# Designing a minibinder against a clostridial phosphohydrolase

The binder covered a patch of a phosphohydrolase from Clostridia made of two neighbouring features. One was the alanine-rich end of a helix, which turned into a loop at a glycine. The other was a loop, distant in sequence, that displayed a valine, a phenylalanine and a proline.

Target sequence, possibly one domain of the protein: MSDNPNEILTWGGVSVDPFSPLPEQIDIRDISHSLSLLCRANGHIDHFYSVAQHCLACEREAAARGLGKRIRLYCLLHDASECYISDLIRPIKRRFPLYSEGESRLQQVIFQALGAGQPNPDEWQQVGEIDDCMLYHEFSLLRGIHLFDREPVRFAPLTCEFEQPAAVEAKYLEQYHILSGR

Starting design, a helical minibinder of 67 residues: MTVEELKALLAETFERVRRRKRAAGASEADEERDLEAYANFLAFLAEQSPEDQREALRTMIRRLERQ

Modelled complex:
Amino acid sequence: MSDNPNEILTWGGVSVDPFSPLPEQIDIRDISHSLSLLCRANGHIDHFYSVAQHCLACEREAAARGLGKRIRLYCLLHDASECYISDLIRPIKRRFPLYSEGESRLQQVIFQALGAGQPNPDEWQQVGEIDDCMLYHEFSLLRGIHLFDREPVRFAPLTCEFEQPAAVEAKYLEQYHILSGR
Amino acid sequence: MTVEELKALLAETFERVRRRKRAAGASEADEERDLEAYANFLAFLAEQSPEDQREALRTMIRRLERQ
């Protein structure tokens, strides 16, 4: 165990302070493993659907919209910080600005370490639009509710069926290598 | 419509929109981005079942027609 109280120990055995990470501490295998075991929506859905499944769905939707590997990679990685700090729901997060600041820095280091570069504002907006689209359809499928009045157009098939975490982990990692060239 | 008929309709629709955008002042860079997106969409289609291909094609044609 690390002597530093601010560090966590990752699945791959890396000691890292999530709010002061170094690029060499970021490992895609830790990310794929962790995200395949983290449930969306704090579990307020009818069966297990992982953060990794959500990210894969976002990436497929980007592909279906004709977007290039750069945007697809941002979609795949957009929630990767949750590997290190979990997701904090917005009503709580807004009261902890240091968490939001640390999350942003961590995500920047993740993008750098994993060869994605940094999205410009237009690229990040596209990722957000896809994320909102997938959020709507996931809640429709997993909860039977409609989060917004206007249904976003979805190009890619989406079922949100349960998938074994190990299978999702493998898909996530494979897709990362395809998109990043690494 | 068959996948091939929908692909032909998509190609026709894309070219009509491309010509309209050019007449409206679209740059060469704008056209290159649209052509790249078109090629990427076709690569995505190749990985889908025929039923999913038809649905994606209808959706893309409708999107282009609104432009």

The binder's second helix lay mainly against the target's Ala63, Ala64 and Gly66, and its third against Phe155 and Pro157. All structures were computed, and every effect on binding came from a calculation rather than an experiment. Each mutant was built on the running best and compared with it.

## F41T, F44W, D52I and A56M

Binder Phe44 packed against target Ala63, Ala64 and Ala156, and binder Asp52 against Pro157. Phe41 only grazed the target's Ala64 and Gly66, as Ala56 did its Phe155. The mutant ranked far lower, and no reliable pose emerged. A bulkier ring or the lost charge may have hurt, but the substitutions could not be judged separately.

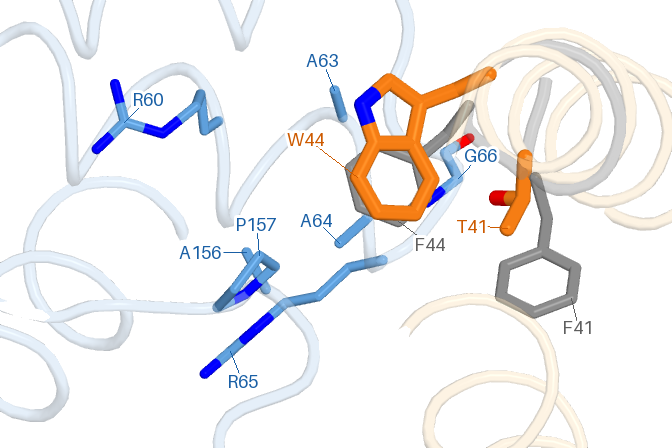
F44W and F41T on the earlier design's pose near target Ala63, Ala64 and Gly66, with old side chains gray, new ones orange and target residues blue. Each close-up shows one of several predicted models, with close polar atoms joined by dashes; the description keeps to bonds found in a majority of the models.

## T59L

Binder Thr59, in the third helix, rested on target Phe155. With leucine there, the modelled interaction got weaker. Leu59 touched the same ring, a normally comfortable pairing, so the contacts did not explain the decline.

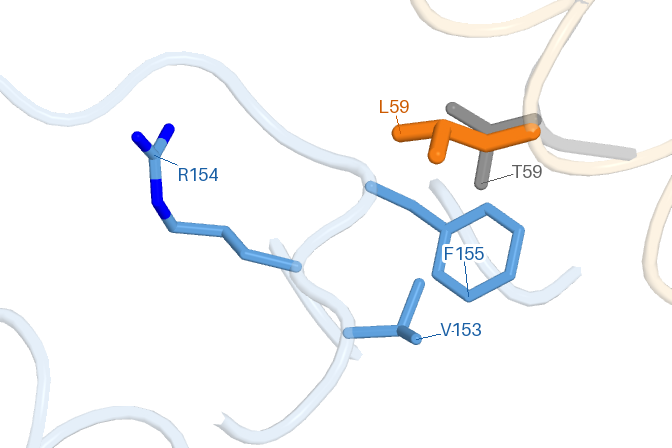
T59L beside target Val153, Arg154 and Phe155.

## F44Y

This substitution added a hydroxyl to the binder ring lying on target Ala63, Ala64 and Ala156. It was predicted to be strongly deleterious, and the binder could not be placed with confidence. A hydroxyl is costly to bury without a partner, which may have mattered in this sequence background.

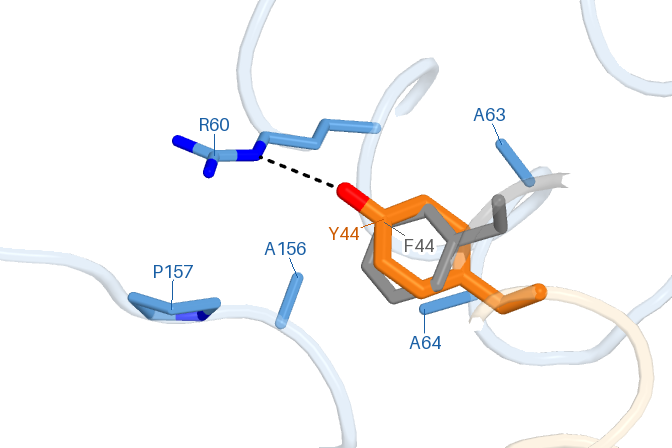
F44Y near target Arg60, Ala63, Ala64 and Ala156.

## F41N, D52M and R63N

Binder Phe41 brushed target Ala64 and Gly66, while Asp52 lay on the target's Pro157 and Arg63 on its Phe155. The mutant ranked much lower.

The pose shifted. Asn41 met target Ala64, Met52 reached Val153, and Asn63 hydrogen-bonded to the backbone of Arg65. Binder Phe44 left target Ala63 and gained Arg154 and Phe155, while binder Asn40 lost its hydrogen bond to Gly66. The new contacts apparently did not compensate for the old arrangement.

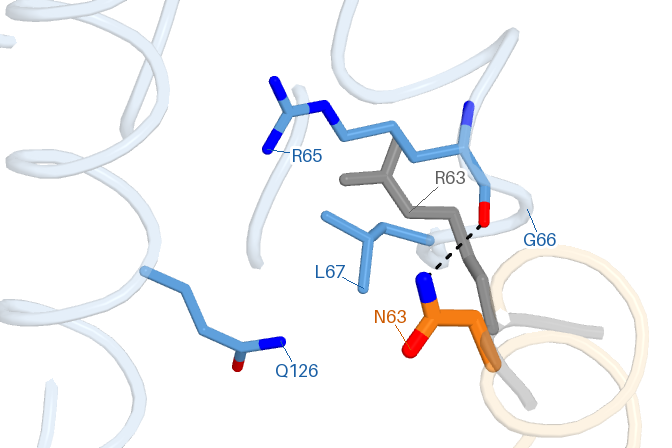
R63N near target Arg65, Gly66 and Leu67, with the old binder laid onto the new pose.

## A37K

Binder Ala37, in the second helix, scarcely reached target Gly66. Lysine was predicted to be beneficial, and this mutant became the running best. Lys37 packed against Gly66, probably because its long methylene chain spanned a gap that a methyl group could not.

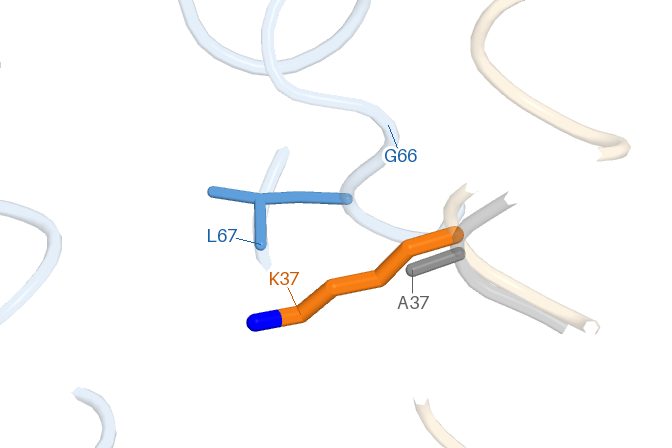
A37K beside target Gly66 and Leu67.

## K37R, F41V, F44L and M60F

Binder Lys37, Phe41 and Phe44 lined the target's helix end and turn, Phe41 only loosely, while binder Met60 touched Phe155. The modelled interaction got much weaker, with no dependable pose. Removing both aromatic rings from the second helix may have left the target's alanines poorly covered, although the other substitutions could also have contributed.

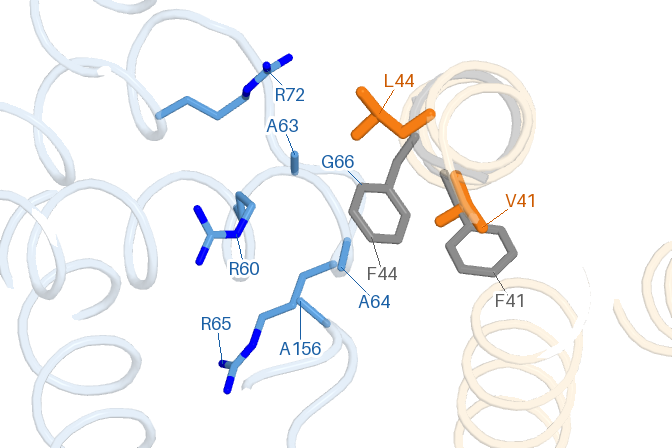
F44L and F41V on the earlier design's pose near target Ala63, Ala64 and Gly66.

## N40L, F44M, D52K and A56E

Binder Asn40 hydrogen-bonded to the backbone of target Gly66. Phe44 covered the target's alanines, Asp52 touched its Pro157, and Ala56 skimmed its Phe155. This combination ranked far lower and gave no trustworthy complex. Leucine's side chain cannot hydrogen-bond and lysine reverses aspartate's charge, so there were several plausible causes.

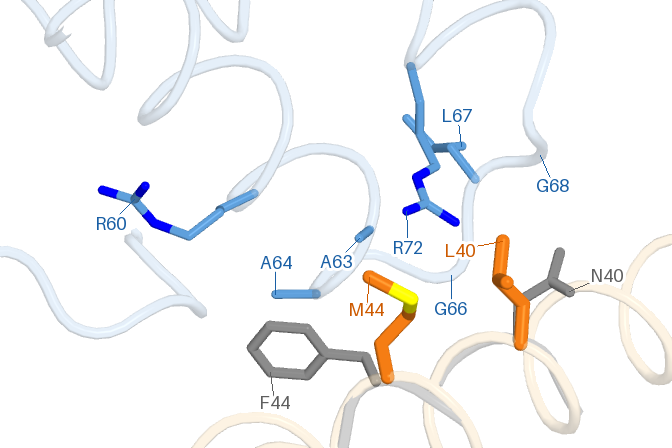
F44M and N40L on the earlier design's pose near target Ala63, Ala64 and Gly66.

## E36K, F41M, D52T and R63M

Binder Glu36 and Phe41 made only glancing contact around target Gly66, whereas Asp52 packed on the target's Pro157 and Arg63 on its Phe155. The set was predicted to be highly deleterious, leaving the pose unresolved. Replacing Asp52 was a possible cause, as it had featured in earlier large losses, though never alone.

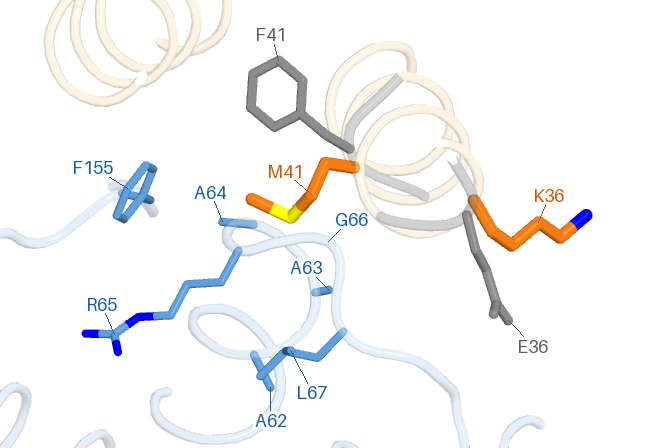
F41M and E36K on the earlier design's pose near target Ala64, Arg65 and Gly66.

## F41W, F44L and D52N

Binder Phe41 lightly touched the target's helix end, Phe44 sat on its alanines, and Asp52 met its Pro157. The mutant fell far below the running best in rank, without a convincing pose. Asparagine preserved aspartate's shape but not its charge; that loss, or the rearranged bulk on the second helix, could have been responsible.

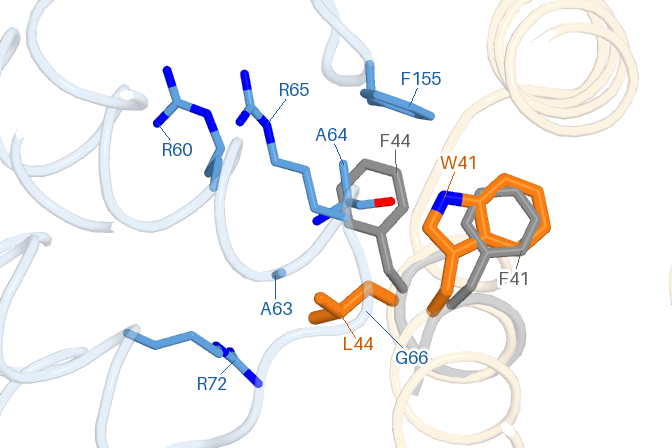
F44L and F41W on the earlier design's pose near target Ala63, Ala64 and Gly66.

## E32R, A43E, F44Y and R66G

Binder Glu32, Ala43 and Arg66 had no persistent contact with the target, while Phe44 packed on its Ala63, Ala64 and Ala156. The modelled interaction got stronger, and all four substitutions entered the running best.

Tyr44 kept target Ala63 and Ala64 but lost Ala156, and the other new residues still made no lasting contact. The contacts therefore did not explain the gain. Since F44Y alone had fared badly in the starting design, tolerance of tyrosine seemed to depend on the surrounding sequence.

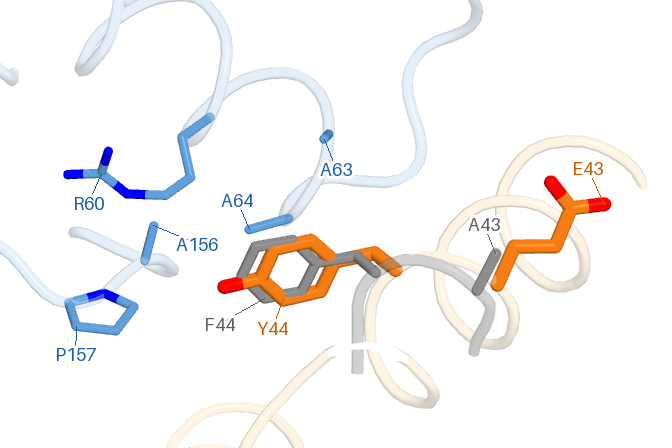
F44Y and A43E near target Arg60, Ala63 and Ala64.

## N40Q, D52N, A56S and R63D

Binder Asn40 bonded to the backbone of target Gly66, Asp52 touched Pro157, and Arg63 and, faintly, Ala56 met Phe155. The mutant ranked far lower and could not be positioned reliably. Glutamine may have been too long for the hydrogen bond, and aspartate is a poor partner for an aromatic face, but neither effect was isolated.

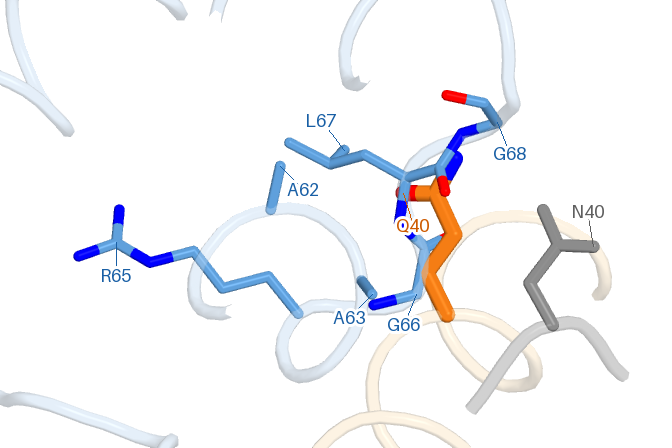
N40Q on the earlier design's pose near target Arg65, Gly66 and Leu67.

## D52S

Binder Asp52, early in the third helix, packed against target Pro157. Serine alone was predicted to be severely deleterious, and no credible pose remained. Every replacement tried here had removed the negative charge and accompanied a large loss, suggesting that the carboxylate mattered beyond simple packing.

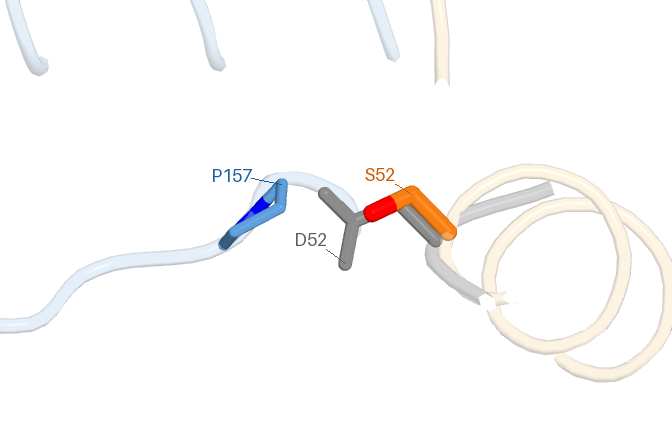
D52S beside target Pro157.

## Y44E

Binder Tyr44 covered target Ala63 and Ala64. Glutamate made the modelled interaction far weaker, and the binder's placement became uncertain. The likely reason was that a charged, flexible side chain could not replace a broad ring over methyl groups.

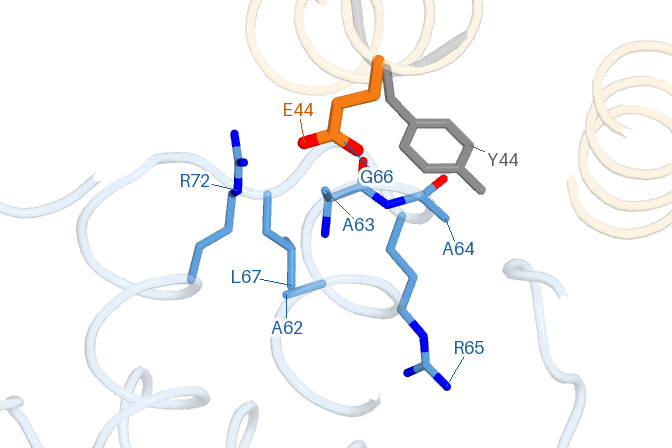
Y44E on the earlier design's pose near target Ala63, Ala64 and Arg65.

## E36M

Binder Glu36 barely reached target Gly66. Methionine was predicted to be neutral and was not retained. Its contact was equally faint, so this position probably lay too far out for its chemistry to matter much.

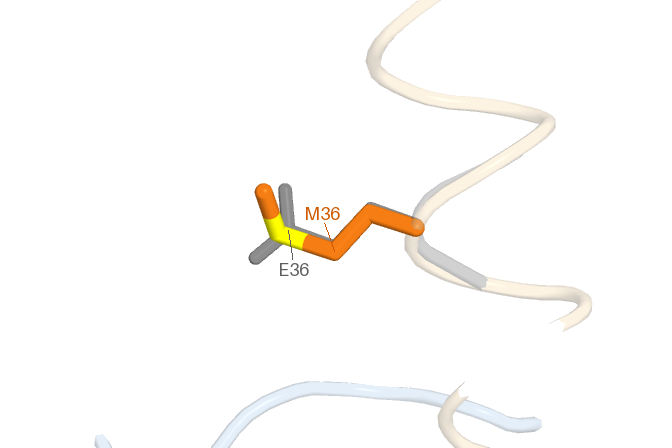
E36M, with no target residue near enough to be drawn.

## Y44F, T59L and R63Y

Binder Tyr44 lay on target Ala63 and Ala64, while binder Thr59 and Arg63 both touched Phe155. The mutant ranked higher and became the running best.

The restored Phe44 also packed on target Arg60. Leu59 stayed on Phe155, and Tyr63 spanned Phe155 and Val153. Elsewhere, binder Phe41 settled onto target Ala64, and Glu55 onto Pro157. Fuller nonpolar coverage plausibly helped, but no substitution could take the credit individually, and T59L alone had lowered the starting design's rank.

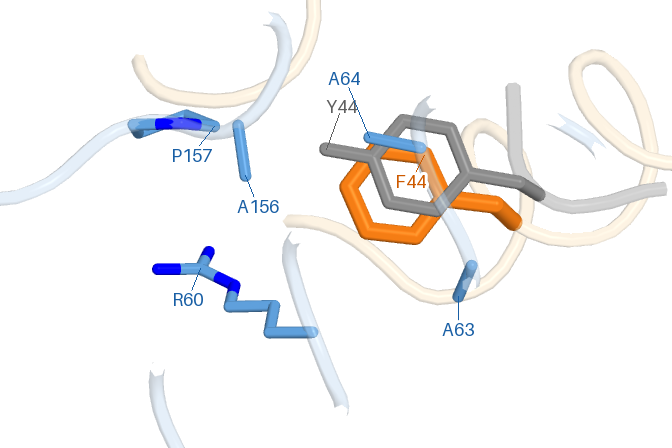
Y44F near target Arg60, Ala63 and Ala64.

## The final design

That mutant was the best overall, ranking far above the start with a confidently predicted interface. It carried E32R, A37K, A43E, T59L, R63Y and R66G.

Final sequence: MTVEELKALLAETFERVRRRKRAAGASEADERRDLEKYANFLEFLAEQSPEDQREALRLMIRYLEGQ

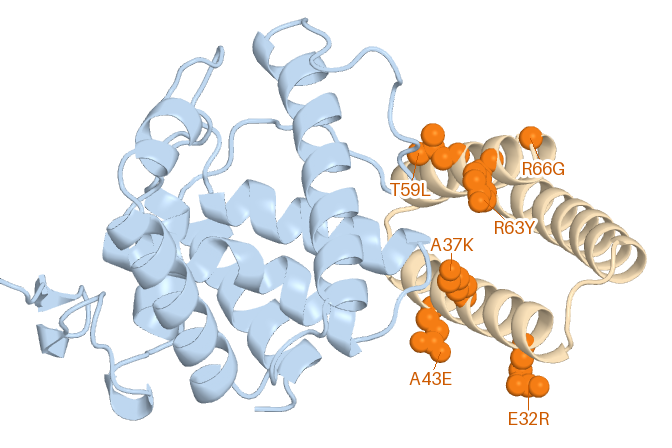
The final complex, with the target pale blue, the binder pale orange and side chains that differ from the start as orange spheres.

## What this target wants from a binder

At the target's helix end, the predictions favored an aromatic ring at binder position 44 over Ala63 and Ala64, with Phe41 alongside. Phenylalanine was the safer ring, since tyrosine worked in only one background. At target Gly66, they favored the reach of binder Lys37 and retained the backbone hydrogen bond from Asn40, which was never replaced on its own.

On the other loop, the favored design surrounded target Phe155 with binder Leu59, Met60 and Tyr63, the tyrosine also covering Val153. Polar contacts completed the final model: binder Asp52 formed a salt bridge with target Arg60, Gln48 hydrogen-bonded to the same arginine, and Glu55 paired with target Arg154. The Asp52 bridge offered a plausible explanation for that position's sensitivity.

The predictions argued against removing the carboxylate at binder position 52, putting one at position 44, or introducing Leu59 on its own. They favored nonpolar cover for the target's alanines and phenylalanine, with acidic partners for its arginines.